Biochemist: How does a binder grip a mostly helical surface where hydrophobic side chains lie among glutamates and lysines? It has to cover the greasy parts without stranding the charges. Here that surface belongs to a putative nucleic-acid-binding protein from Thermoanaerobacteraceae, and the binder is a nanobody.

The target sequence is: MKTKKVPMRMCLGCQQMKPKKELIRIVRRAKDSGVQVDLTGKVAGRGCYICRNVDCFEKAVKLKRIEKALEIPISEEIYQQLKREVQDEE

The starting nanobody is: QVQLVQSGGGLVQAGGSLRLSCAASVRFSSILDMGWYRQAPGKQRELVADILFDGRTYYADSGKGRFTISRDNAKNTVYLQMNRLKPEDTAVYYCHAFLMGSRNRNAWGQGTQVTVSS

Modelled complex:
Amino acid sequence: MKTKKVPMRMCLGCQQMKPKKELIRIVRRAKDSGVQVDLTGKVAGRGCYICRNVDCFEKAVKLKRIEKALEIPISEEIYQQLKREVQDEE
Amino acid sequence: QVQLVQSGGGLVQAGGSLRLSCAASVRFSSILDMGWYRQAPGKQRELVADILFDGRTYYADSGKGRFTISRDNAKNTVYLQMNRLKPEDTAVYYCHAFLMGSRNRNAWGQGTQVTVSS
């Protein structure tokens, strides 16, 4: 069996380092500065991360941490998409 | 336990207007977002409109330009003003609140029927 070290990123909600695969990435695209949820991990741009749970989502949203990290407001569409993503099974 | 009390549905002719109301048993400081979903017969429940804790609003394409969501903080009440109603707006409308710091984050109203006749 081969065990590979998993990349770690800080969750904007709880501010703890977590395996990247356990987090939702939100990215400000390099090409047009649009914001999207990046489910592939391959979108070029400035990224930030939150845990896939409602508590971390609530904290990140209330404290404007996503918008601060990306230096751009997030749309209501992104808010609703993230809300759906954090309520899916993990 | 959070309760959402709905009012304001009914039967209206196409082109008419209705105003839906939803009063919450908690202050808006306990609510991250609040709004309406609807479910037509044989269809999935869909988000119609939502208002966030900081006042930002969201409208689904189906009602954009015709529907307006607002809130009255003193009454802990949100309103959905529906103008230029169409028969395809016929559905049961459910008030919904997404709660802060709760184990049960989703609170639902009992639903109110909106019927738009041609």

Structural biologist: All the structures and effects here are computed, not measured. Numbering runs sequentially along each chain, without an antibody scheme. Each trial is compared with the parent, the best design so far, which stays the same unless I say a change is kept.

Biochemist: Take D to N at position 33, in CDR1. Does it retain, exceed or fall short of the parent's binding?

Structural biologist: It is predicted to fall far short. The aspartate hydrogen-bonds to target Y79 and forms a salt bridge with K83. Asparagine is similar in size but neutral, and the variant has no reliable placement, suggesting that the charge matters.

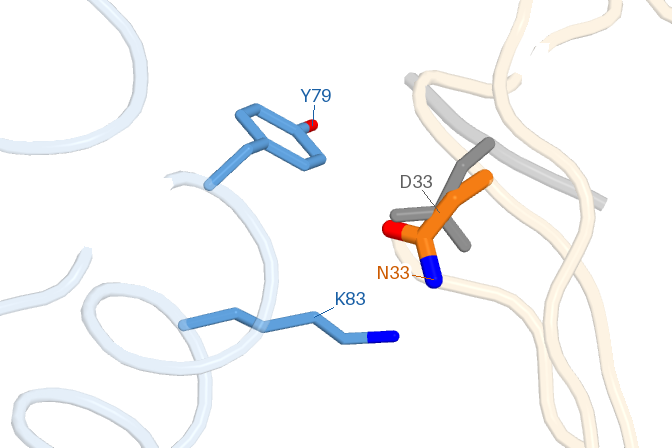
D to N at position 33, with the old side chain gray, the new one orange, and target Y79 and K83 blue. Each close-up shows one of several predicted models, with close polar atoms joined by dashes; a bond that most other predictions lack is treated as absent in the text.

Biochemist: Is L to I at position 52, in CDR2, likely to strengthen binding?

Structural biologist: Yes, that is the prediction, and the change is kept. Isoleucine still rests on target Y79 and adds E76, while binder L32 gains target E58. Branching nearer the backbone may fit this spot more snugly.

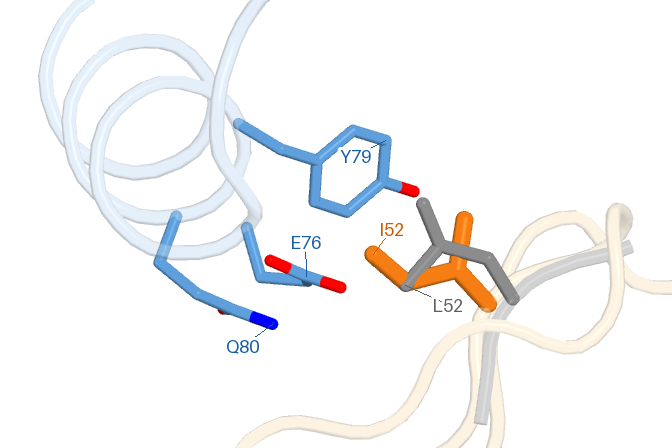
L to I at position 52, beside target E76, Y79 and Q80.

Biochemist: Is Y to N at position 58, in CDR2, an improvement on the parent?

Structural biologist: No, a large predicted step backward. The tyrosine lies across target E76, E77 and Q80. Asparagine reaches only E76, and binder framework residue L47 loses target Q80. A small amide probably covers too little surface.

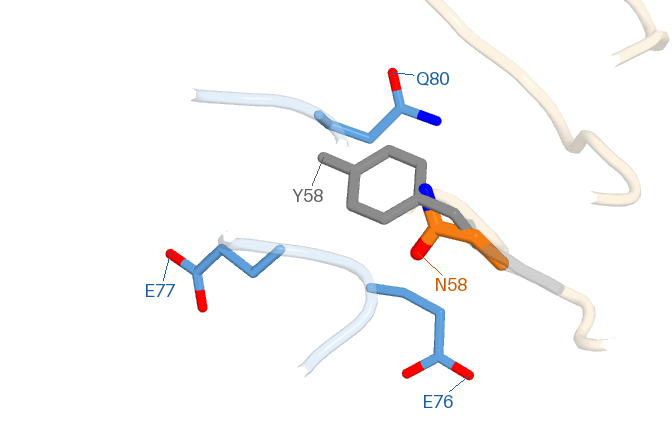
Y to N at position 58, beside target E76, E77 and Q80.

Biochemist: Does F to I at position 98, in CDR3, make binding worse?

Structural biologist: Yes, it is modelled as worse. Phenylalanine touches target V54, F57, K83 and Q87, whereas isoleucine keeps only K83. A new salt bridge from binder D50 to target K83 apparently cannot offset the poorer fit.

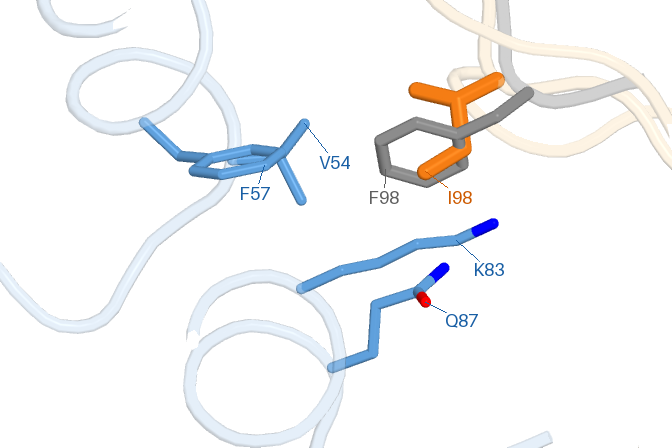
F to I at position 98, among target V54, F57, K83 and Q87.

Biochemist: What does M to D at position 100, in CDR3, do to affinity?

Structural biologist: It sharply reduces predicted affinity. Methionine lies against target E58 and K62. Aspartate pairs with the lysine but puts negative charge beside the glutamate, and that repulsion, with the loss of nonpolar surface, probably outweighs the gain.

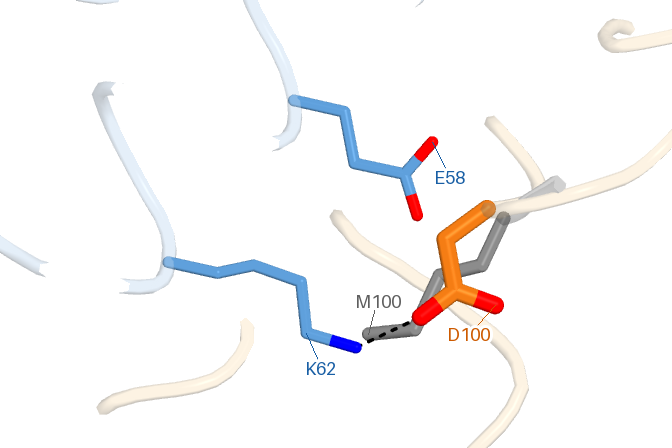
M to D at position 100, beside target E58 and K62.

Biochemist: With L to F at position 32, in CDR1, does binding match, exceed or fall short of the parent's?

Structural biologist: It falls far short in the prediction. Leucine nestles against target F57, E58 and K62. The ring may be too bulky, but there is no dependable arrangement of the complex to confirm that.

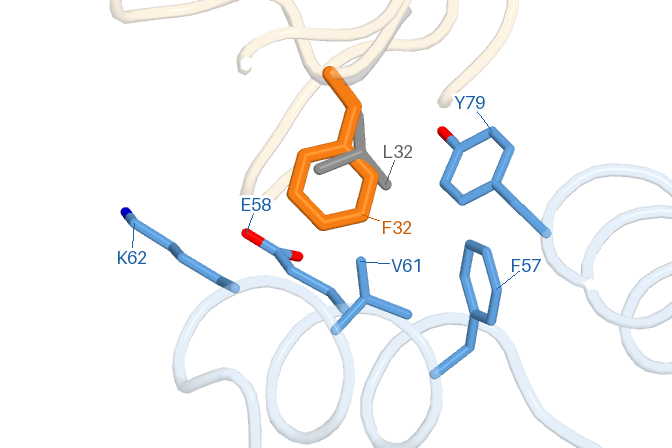
L to F at position 32, near target F57, E58, V61, K62 and Y79.

Biochemist: Is F to L at position 98 likely to strengthen binding?

Structural biologist: Yes, stronger binding is expected, so it joins I52 in the parent. Leucine gives up target F57 and Q87 but holds K83 and, unlike isoleucine, V54. Elsewhere, binder D50 settles against target Q80 and binder R56 pairs with target E76, while binder D54 and R56 both leave target K64. Shape seems to matter more than bulk.

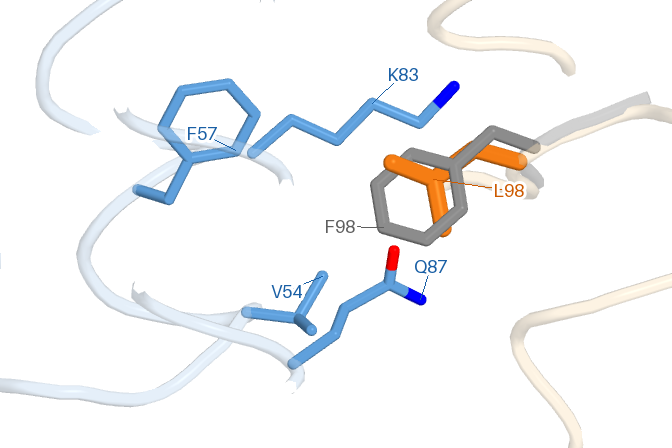
F to L at position 98, among target V54, F57, K83 and Q87.

Biochemist: Does R to D at position 105, in CDR3, improve on the parent?

Structural biologist: No, it is predicted to be a major setback. Arginine leans on target V54 and forms salt bridges with D55 and E58. The variant cannot be placed with confidence, plausibly because those acids repel aspartate.

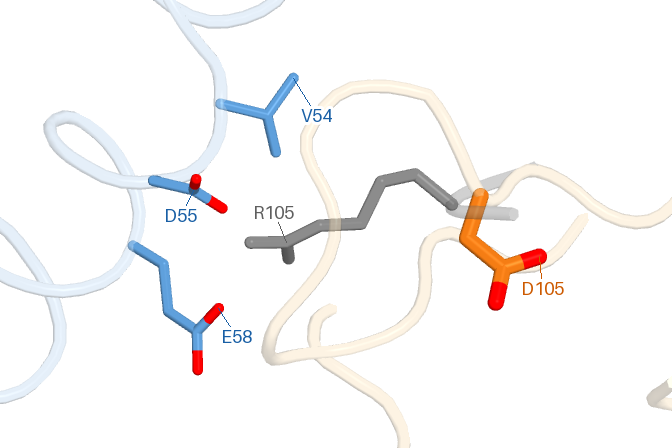
R to D at position 105, overlaid on the parent's pose near target V54, D55 and E58.

Biochemist: Is the variant with Y to F at position 58 a worse binder?

Structural biologist: No, it is computed to be about equivalent, and tyrosine stays. Phenylalanine covers the same target residues, E76, E77 and Q80, so the ring appears to do the work without the hydroxyl.

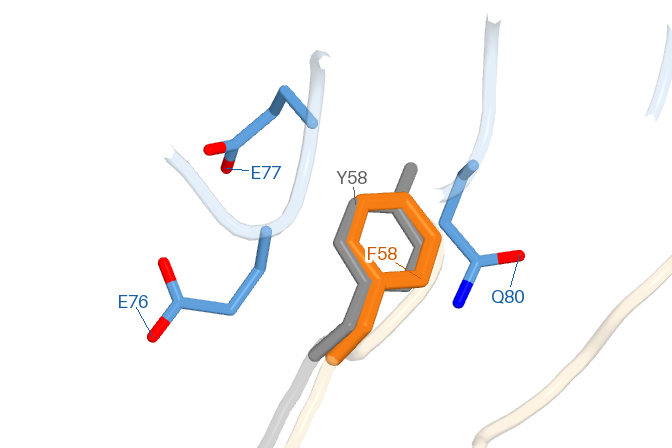
Y to F at position 58, beside target E76, E77 and Q80.

Biochemist: How does M to F at position 100 affect affinity?

Structural biologist: Predicted affinity drops steeply. The ring still meets target E58 and K62, but binder L32 loses target K62 and binder R56 loses its bridge to target E76. A rigid ring may unsettle a fit that flexible methionine allows.

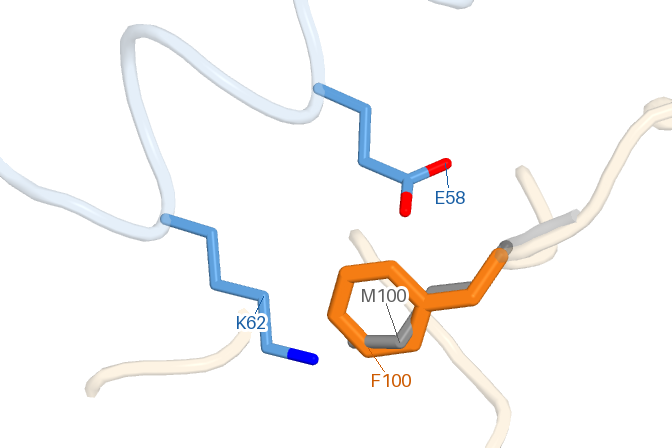
M to F at position 100, beside target E58 and K62.

Biochemist: Does S to D at position 30, in CDR1, retain, exceed or fall short of the parent's binding?

Structural biologist: It roughly retains it, as modelled. Neither residue makes lasting contact with the target, so the added charge presumably has little to act on.

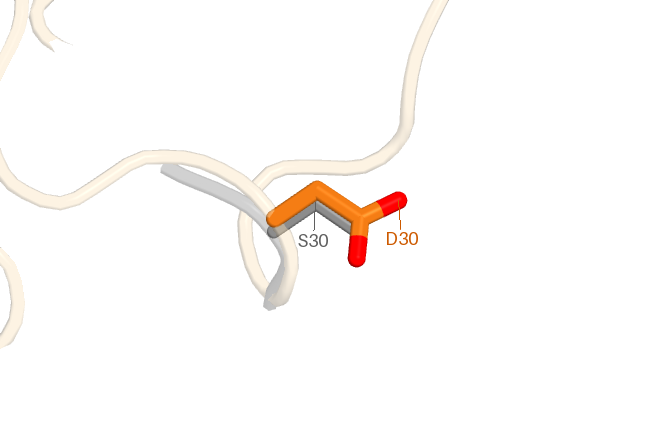
S to D at position 30, with no target residue close enough to draw.

Biochemist: Is S to A at position 102, in CDR3, likely to tighten binding?

Structural biologist: No, it is expected to be neutral. Although this loop engages the target, neither serine nor alanine touches it consistently.

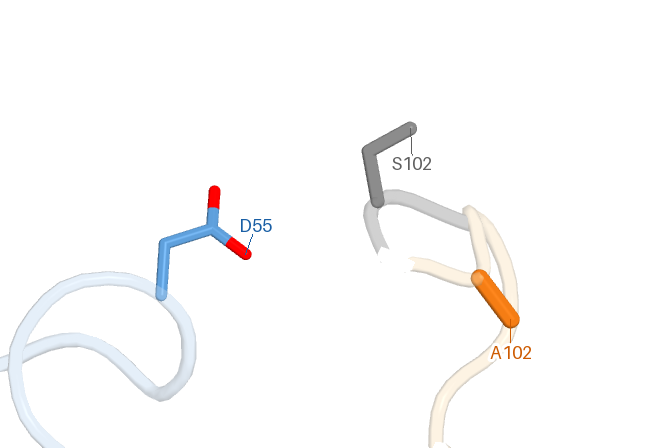
S to A at position 102, near target D55.

Biochemist: Is N to H at position 106, in CDR3, an improvement?

Structural biologist: No, the prediction is roughly equal. Asparagine hydrogen-bonds to target Q87, which histidine only grazes, and binder R56 loses its bridge to target E76. Neither interaction seems essential.

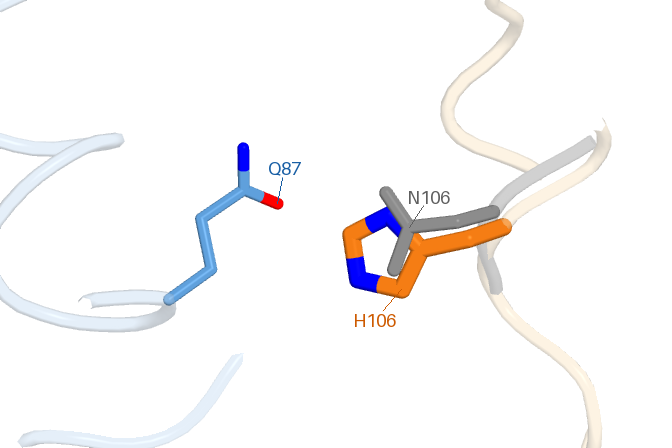
N to H at position 106, beside target Q87.

Biochemist: Is binding worse with F to L at position 53, in CDR2?

Structural biologist: Yes, it is predicted to be much worse. Phenylalanine covers target V61 and K62, while leucine merely brushes K62. Binder L32 also loses that lysine, and the salt bridges of CDR2 rearrange. Leucine probably lacks the reach to cover the valine.

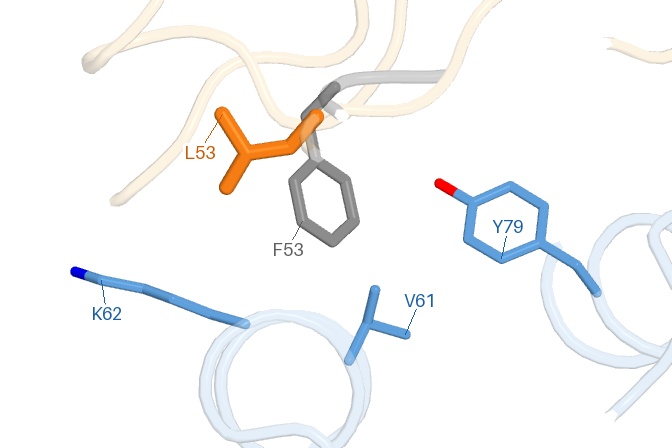
F to L at position 53, near target V61, K62 and Y79.

Biochemist: What does L to Y at position 98 do to affinity?

Structural biologist: It greatly lowers computed affinity. Tyrosine keeps target K83, reaches Q87 and hydrogen-bonds to E58, but loses V54. Binder L32 trades target E58 and K62 for Y79, and binder L47 loses target Q80. Accommodating the longer, polar side chain may shift the whole fit.

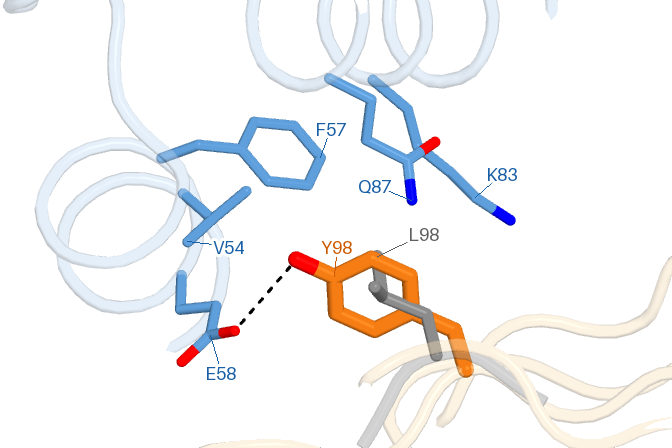
L to Y at position 98, among target V54, F57, E58, K83 and Q87.

Biochemist: Does D to E at position 33 match, exceed or fall short of the parent's binding?

Structural biologist: It is expected to fall far short. Aspartate engages target Y79 and K83, whereas the glutamate variant finds no convincing orientation. The charge is unchanged, so the carboxylate's exact position probably matters too.

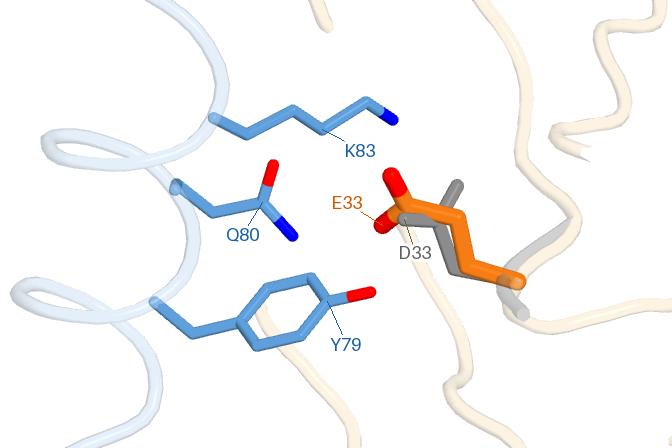
D to E at position 33, overlaid on the parent's pose near target Y79, Q80 and K83.

Biochemist: Is F to T at position 53 likely to strengthen binding?

Structural biologist: No, it is predicted to weaken it severely. No trustworthy complex emerges, but small, polar threonine presumably cannot replace a ring lying over target V61 and K62.

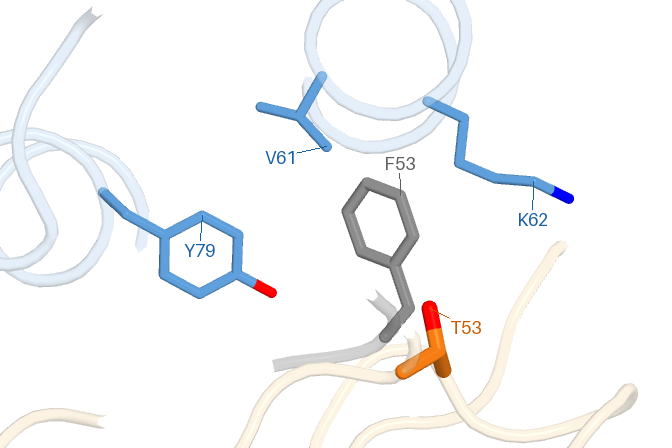
F to T at position 53, overlaid on the parent's pose near target V61, K62 and Y79.

Biochemist: Does Y to L at position 58 improve on the parent?

Structural biologist: No, it is modelled as a step backward. Leucine keeps target E76 and E77 but misses Q80, and binder R56 loses its bridge to target E76. A broad, flat ring seems to span this patch better.

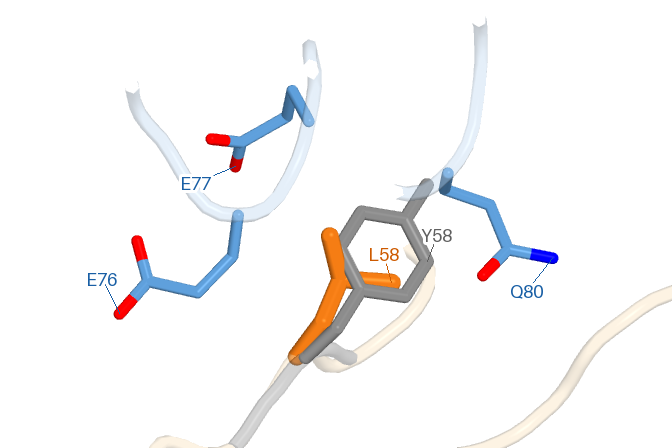
Y to L at position 58, beside target E76, E77 and Q80.

Biochemist: Which design comes out best overall?

Structural biologist: The one combining L to I at position 52 with F to L at position 98. It is predicted to bind far better than the start, with a confidently modelled interface.

Its sequence is: QVQLVQSGGGLVQAGGSLRLSCAASVRFSSILDMGWYRQAPGKQRELVADIIFDGRTYYADSGKGRFTISRDNAKNTVYLQMNRLKPEDTAVYYCHALLMGSRNRNAWGQGTQVTVSS

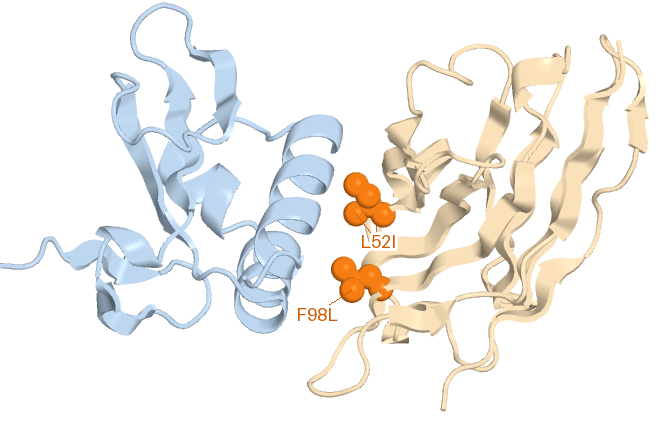
The final complex, with the target pale blue, the binder pale orange and the changed side chains as orange spheres.

Biochemist: So what does this target want from a binder?

Structural biologist: The predictions favor two charged anchors: binder D33 against target Y79 and K83, and binder R105 against target D55 and E58. They favor aromatic rings at two binder positions, with phenylalanine at 53 over target V61 and K62, and tyrosine or phenylalanine at 58 across target E76, E77 and Q80.

The other favored side chains are nonpolar and moderate in size: binder I52 on target E76 and Y79, binder L98 on target V54 and K83, and binder L32 and M100 along target E58 and K62. Lysine and glutamate have hydrocarbon stems, which may explain why so charged a surface suits these partners. Binder positions 30, 102 and 106 appear tolerant of the changes tried.

On the binder, the predictions argue against neutralizing or lengthening D33, placing acids at 100 or 105, replacing the rings at 53 and 58 with smaller side chains, putting phenylalanine at 32 or 100, and using isoleucine or tyrosine at 98.